The target is a bacterial LuxR family transcriptional regulator: MTAPVATAGRRFVLIDDTATLRELLKDELARRFPGSTVLDFEDGKDGLAACIANPPDLLIVDLYLRDTDGRDIVRELRKRAIRIKVIVLTAHPDAGLPAELVGLGVAGFVDKNSPLDQIERAVQRVLEGGMFFSAAVPPPVPSHDSAPDLPRVGPEVLSEREKEVVRAVARGFLSKEVADQLGLSTRTVEKHRSRILAKLGLRDVPSLVRWCLRNGLG

The starting design is a 67-residue, three-helix minibinder: QKSRSERVFELIQLMFQRELKKYEEGELTEESFEDMLRSLENMVYYFERMNPEQQEEFLKGLEKLLQ

Backbone model:
């Protein structure tokens, strides 16, 4: 049982022209988020009018609707200073779309062809105050037989100083905080982080966190 | 002064720090924590595939969402 986000009295609006998906998602959201209500719309114009008349706590909107573009719905809401949480569904995500959506203040971005539970998890994350971004290409989610860009290199390749930096990063400390703890400049910490990522064959901090969990460095 | 790569690292780490605190305080499930890490990984994945104008738009949007 999750530590639930309180959903009693919350209102969701769903705009999607695929009747089967809309019906399934409405039922699942009502069940998974007890006390919430879901109003659904086939047409973007009707959904937008409803959001203007009575702003919901969360809008779930298909990017490409028969009558309009979901981005234009979000733009109109922002133009009117209606600040609601938004999740965008798309069947054809591309690499440039997340920049545009984040620029519009969208908190969630989900491939419409994903399993239904991915859309539900996006709702959960956004209601918790987080963001949820899925990829069109399967995310580099490690397994025990993970993709080639997660190395088999263990902690032995890191110096003791590098291990100190890695542990602090895995605990969520910002570069300035790590620098203060270790008596280094922020720039030096950033250089260590870059070198550590290169040594381990990792692309990013979240991958480094996962590597730390696997290797018991956290 | 900071490169866009350094800026995205700082924003990603800030998001991770805030979510980790929620997790440690019992406000996130294990499933939500895993989903958070996947979202951060996906953000970096997309960022690396953006041109410089898109990268700047993305960074500014993240900064607004985090305020």
């Amino acid at each position: 049982m999750t530590a639930p986000v309180a959903t009693a009295g919350r209102r969701f609006v769903l705009i999607d022209d695929t009747a089967t998906l809309r019906e399934l998602l409405k039922d699942e959201l009502a069940r998974r988020f007890p006390g919430s209500t879901v109003l659904d719309f086939e047409d973007g114009k009707d959904g937008l009018a409803a959001c203007i008349a009575n702003p919901p706590d969360l809008l779930i909107v298909d990017l490409y609707l028969r009558d309009t573009d979901g981005r234009d719905i979000v733009r109109e809401l922002r133009k009117r200073a209606i600040r609601i949480k938004v999740i965008v569904l798309t069947a054809h995500p591309d690499a440039g779309l997340p920049a545009e959506l984040v620029g519009l203040g969208v908190a969630g971005f989900v491939d419409k062809n994903s399993p239904l539970d991915q859309i539900e998890r996006a709702v959960q994350r956004v209601l918790e105050g987080g963001m949820f971004f899925s990829a069109a290409v399967p995310p580099p989610v490690p397994s025990h037989d993970s993709a080639p860009d997660l190395p088999r290199v263990g902690p032995e390749v890191l110096s003791e100083r590098e291990k100190e930096v890695v542990r602090a990063v895995a605990r969520g400390f910002l570069s300035k905080e790590v620098a203060d703890q270790l008596g280094l400049s922020t720039r030096t910490v950033e250089k260590h982080r870059s070198r550590i990522l290169a040594k381990l064959g990792l692309r990013d901090v979240p991958s480094l966190v996962r590597w730390c969990l696997r290797n018991g460095l956290g | 002064q900071k490169s866009r790569s350094e800026r995205v690292f700082e924003l990603i780490q800030l998001m991770f720090q805030r979510e980790l605190k929620k997790y440690e305080e019992g406000e996130l499930t294990e499933e939500s924590f895993e989903d958070m890490l996947r979202s951060l990984e996906n953000m970096v994945y997309y960022f690396e595939r953006m041109n410089p104008e898109q990268q700047e738009e993305f960074l500014k949007g993240l900064e607004k969402l985090l305020q």

At the start, binder helix 2 lies along target residues M131 to A136 and reaches the charged patch of R121, R125 and E128. Helix 3 covers target P98, A99 and V102, while helix 1 and part of helix 2 face another surface around target G172 and P206. All structures and binding effects here come from computation, and none has been measured.

Our model estimates that E34Y, S39T and L65F together boost binding, and this variant becomes the working design. Binder T39 keeps the hydrogen bond to the target F133 backbone and adds contact with M131, plausibly through its extra methyl group. F65 rests against target G130 and M131, and Y34 trades a salt bridge with target R210 for contacts with A147, P148, D204 and P206. The pose shifts, and no single mutation can take the credit.

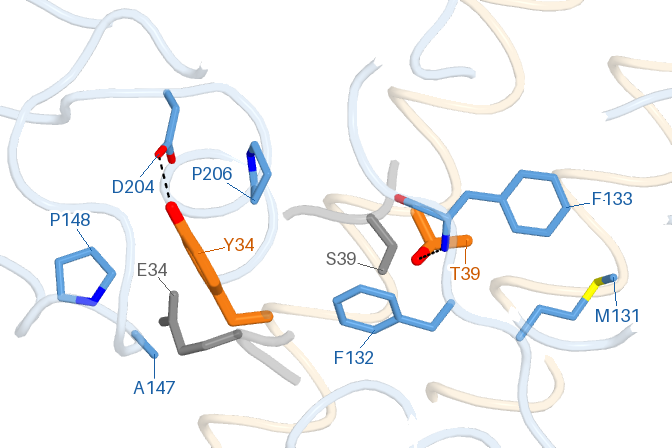
E34Y and S39T, with old side chains in gray, new ones in orange and target residues, including M131, F133 and P206, in blue. Only one of the repeated predictions is pictured each time, with dashes for its possible hydrogen bonds; the text counts only contacts that most of the models share.

Predicted binding of the F9L, Q17E, E31Q variant parallels that of the working design, which stays unchanged. Binder position 9 lets go of target L174 and E177, and position 17 has no lasting partner either way. Q31 still leans on target R121 but lacks the salt bridges to it and R32, which suggests those charge pairs are dispensable.

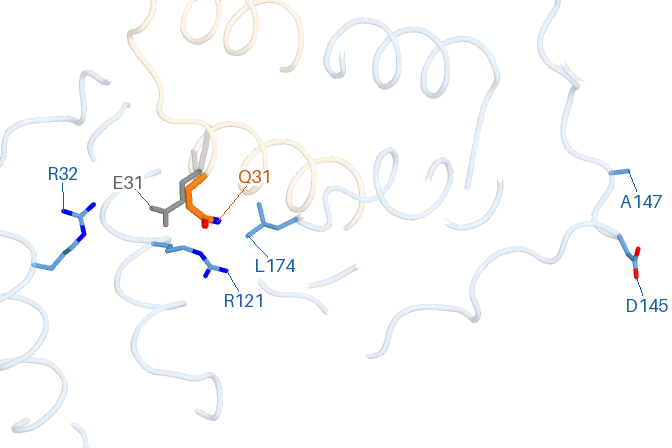
E31Q, shown with target residues including R32 and R121.

With S32R, Y46S and F58L, the modelled grip on the target loosens sharply. The variant cannot be placed reliably, so only the old contacts offer clues. Binder S32 hydrogen-bonds to target E128, while Y46 and F58 both sit against target P98 and nearby nonpolar residues. Removing both rings probably leaves that surface poorly covered, though the bulky arginine may also interfere.

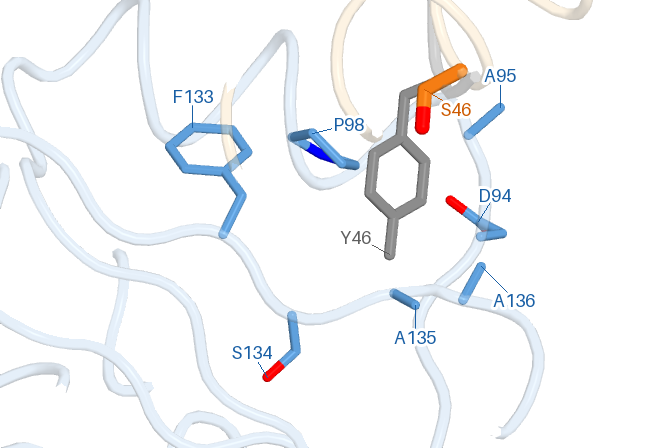
Y46S near target P98 and F133 to A136, with the variant laid onto the earlier design's pose.

With E30R, E41D and N42E in place, binding is predicted to be far weaker than for the working design. Binder position 30 loses its salt bridge to target R210, while D41 stays against target P206. E42 touches target F133 but lacks the backbone hydrogen bond that asparagine makes. An amide can donate a hydrogen bond and a carboxylate cannot, which may explain part of the loss.

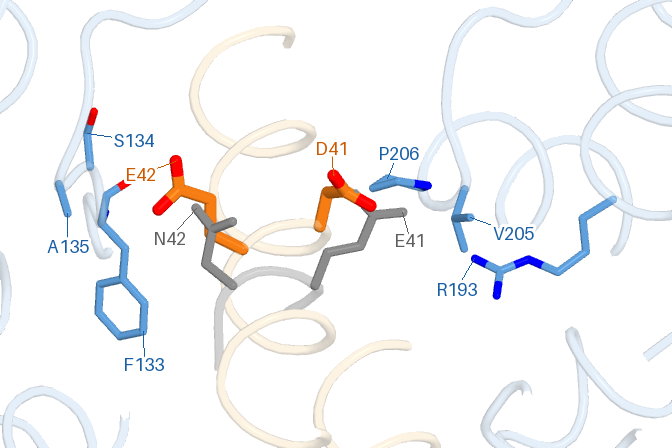
N42E and E41D, shown with target F133, S134, A135 and P206.

Computed binding after F9N, T39W and M43L is much weaker. Binder W39 still meets target M131, F132 and F133, but without the backbone hydrogen bond, and L43 loses methionine's hold on M131 and F133. N9 only grazes target R193. The pose moves, perhaps because tryptophan is too large for a close approach that accommodates serine or threonine.

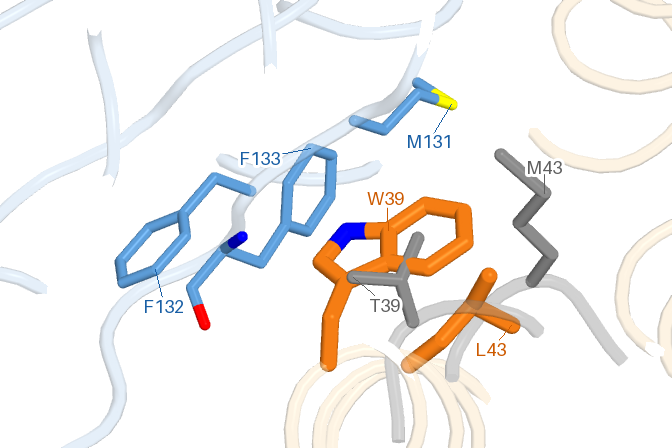
T39W and M43L beside target M131, F132 and F133.

The combination of M36F, N42D and Y46K seems to hurt predicted binding badly, and its position on the target is uncertain. In the working design, binder M36 only brushes target R125, whereas N42 and Y46 hydrogen-bond to the target backbone and Y46 also covers P98 and F109. Charges at 42 and 46 probably suit this uncharged surface poorly.

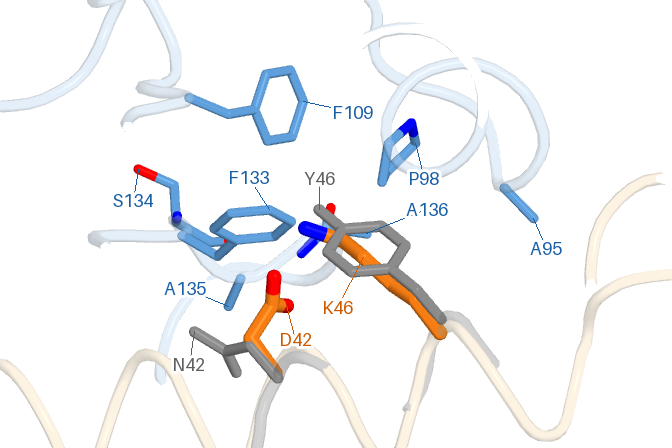
Y46K and N42D near target P98, F109 and F133, with the variant laid onto the earlier design's pose.

Our model estimates that K22L, D35E and E41Y diminish binding. Binder L22 cannot keep lysine's hydrogen bond to the target E128 backbone, and Y41 loses contact with target P206. The longer E35 retains the salt bridge to target R121 but comes away from F132. Any of these losses, or the accompanying shift in pose, could be responsible.

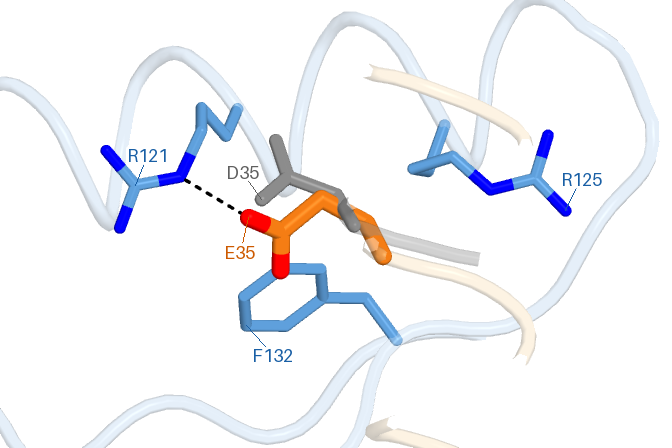
D35E beside target R121, R125 and F132.

The F33L, L37F, G61S variant underperforms the working design by a wide margin in predicted binding. Binder position 33 loses target R210 and L213, and position 37 gives up target F173, P206 and V209 for a glancing touch on V205. S61 settles against target V102. The swaps at 33 and 37 keep both hydrophobic, so shape may be the problem, at the interface or within the binder's core.

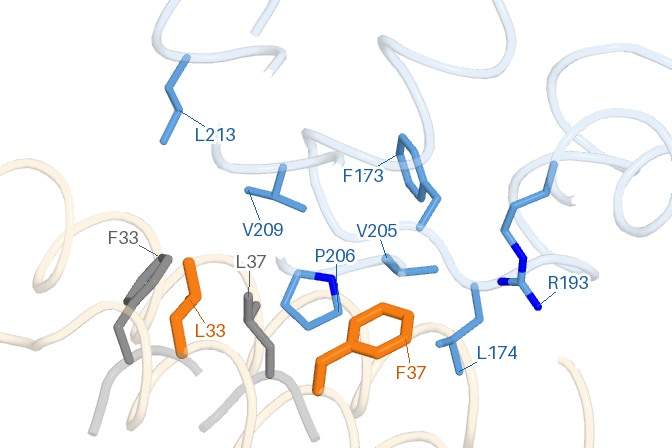
L37F and F33L, shown with target F173, V205, P206, V209 and L213.

The computed grip of the M36K, E41Q, Y46W variant loosens. Yet binder K36 gains a salt bridge to target E128, Q41 stays on target P206, and W46 spreads onto target P93, D94 and A95. Offsetting these, position 46 loses its hydrogen bond to the target A136 backbone, and binder E19 and K22 lose their links to target R125 and E128. Broader contact apparently fails to compensate for the disturbed polar pairings.

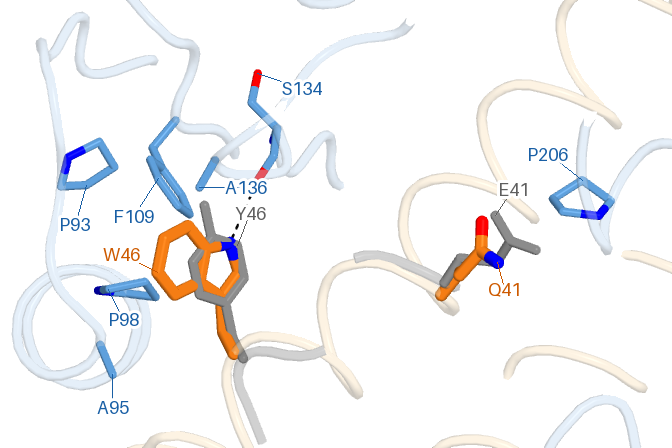
Y46W and E41Q, shown with target P93, P98, F109, A136 and P206.

With Q54N, G61T and F65V in place, expected binding is far weaker than for the working design. Binder V65 only skims target G129, where phenylalanine covers G130 and M131. The binder repositions, bringing N54 to target G103 and T61 to M131, and binder K22 and S32 lose their hydrogen bonds to target E128. Less bulk at 65 and more at 61 may reseat helix 3 unfavorably.

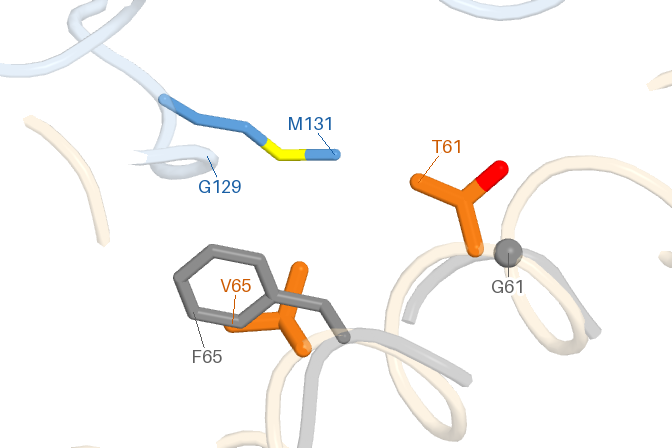
F65V and G61T near target G129 and M131, with the old binder laid onto the new pose.

Predicted binding after Q13K, M36A and M43F is stronger, and these mutations join the working design. Binder F43 meets the same target residues as methionine, M131 and F133, and its ring may fit them more snugly. Position 13 loses a hydrogen bond to the target R171 backbone, and A36 remains marginal beside target R125. In the shifted pose, binder Y46 gains contact with target F133 and a hydrogen bond to the A135 backbone, while binder Y34 disengages. The mutations' separate contributions are unresolved.

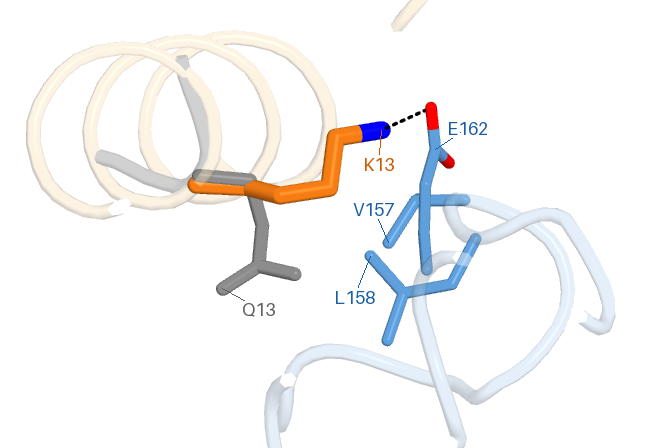
Q13K, shown with target V157, L158 and E162, with the old binder laid onto the new pose.

Together, Y34F, Q55A and L62E seem to hurt modelled binding severely. Binder F34 picks up target P206 and R210, and position 55 has no stable partner before or after. E62 loses leucine's contacts with target V102 and M131. Placing a charge at this hydrophobic patch is the likeliest cause, although it is not tested alone.

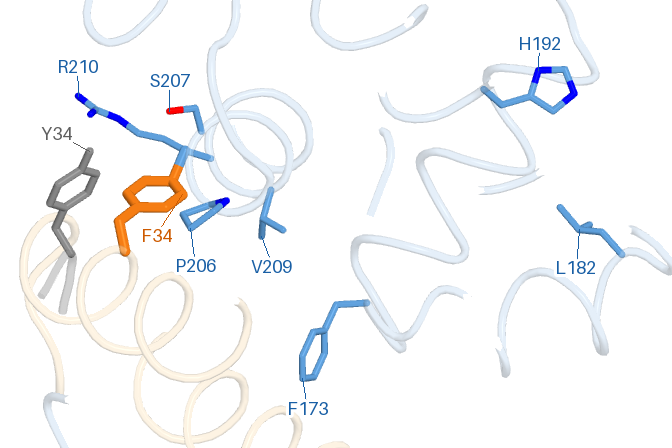
Y34F, shown with target residues including F173, P206 and R210.

Our model estimates that L20V, L28G and P52A diminish binding. Binder V20 gains contact with target L213, and position 52 remains unengaged. G28 loses leucine's contact with target E128 and may make the binder's loop more flexible. That could unsettle the nearby part of helix 2, where binder D35 slips off target R125.

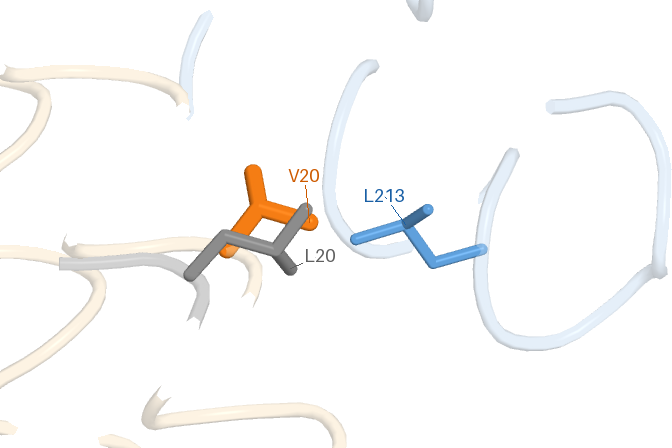
L20V near target L213, with the old binder laid onto the new pose.

The S5K, F9L, Y34E variant parallels the working design in computed binding and is not carried forward. None of the replaced residues holds the target steadily, and among the new ones only L9 makes a faint contact, with target P206. Returning position 34 to glutamate at no evident cost suggests that the tyrosine adds little in this background.

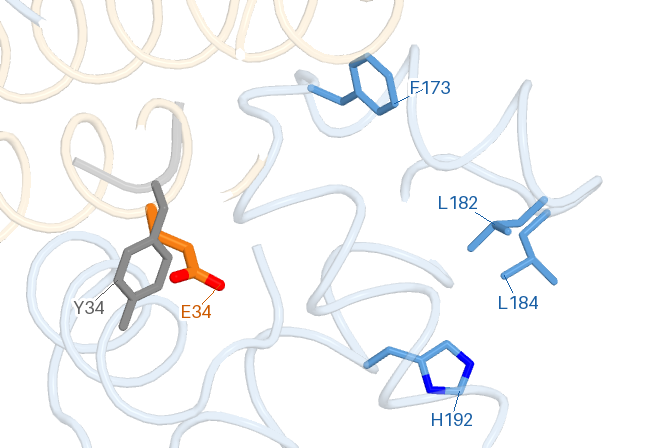
Y34E, shown with target F173, L182, L184 and H192.

The predicted grip of the K22I, E30Q, Y34D variant neither tightens nor loosens appreciably, so the working design stands. Binder positions 30 and 34 lack a lasting partner in either form. I22 gives up the hydrogen bond to the target E128 backbone, implying that this bond is expendable here.

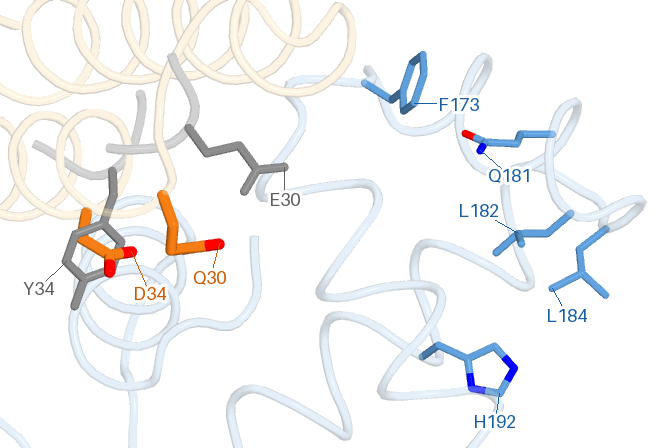
Y34D and E30Q, shown with target F173, Q181, L182 and H192.

With E30D, Y34E and E41A in place, expected binding is about the same as for the working design, which is retained. The pose shifts, but none of these binder positions engages the target consistently before or after, which probably explains their tolerance.

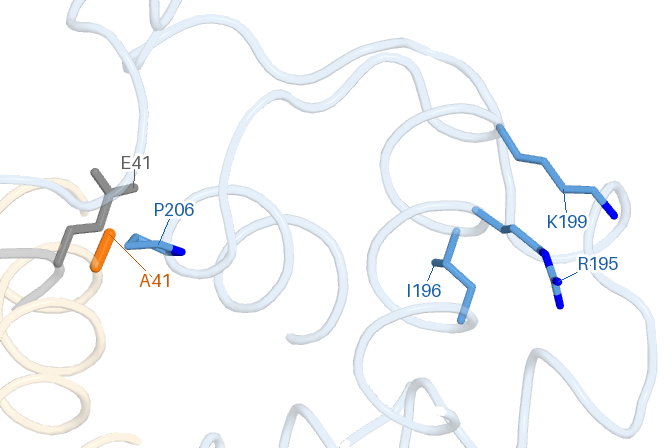
E41A, shown with target R195, I196, K199 and P206.

The best design overall carries Q13K, E34Y, M36A, S39T, M43F and L65F. It is predicted to bind far better than the start, with a confidently modelled interface.

Its sequence is: QKSRSERVFELIKLMFQRELKKYEEGELTEESFYDALRTLENFVYYFERMNPEQQEEFLKGLEKFLQ

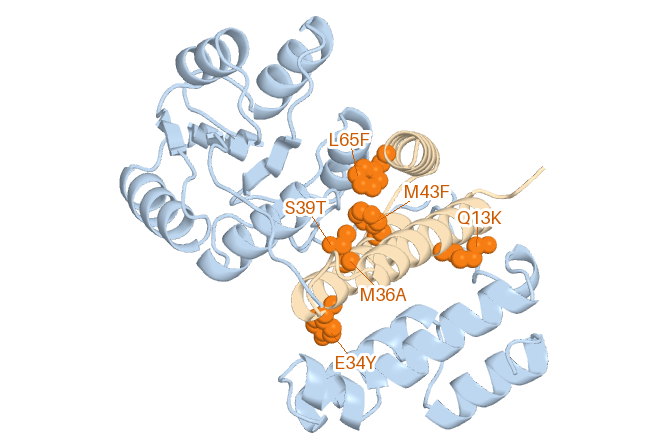
The whole final complex, with the target in pale blue, the binder in pale orange and side chains that differ from the start as orange spheres.

The predictions favor a binder centered on the target's M131 to A135 loop and the neighboring P98, A99 and V102 patch. The starting contacts around target G172 and P206 are absent from the final interface. On binder helix 2, the favored set is a small threonine at 39 and asparagine at 42, both hydrogen-bonded to the target F133 backbone, with phenylalanine at 43 and tyrosine at 46. On helix 3, large hydrophobic side chains at 58, 62 and 65 cover target A99, V102 and M131. At the polar edge, binder E19 and D35 pair with target R125 and R121, while binder L28 and S32 meet target E128.

Because every variant combines mutations, these preferences are inferences. Binder positions 5, 9, 22, 30, 34 and 41 appear tolerant in the final background. The predictions disfavor variants with great bulk at 39, leucine at 43, acids at 42 or 62, serine, lysine or tryptophan at 46, smaller side chains at 28, 58 or 65, or reshaped hydrophobic residues at 33 and 37.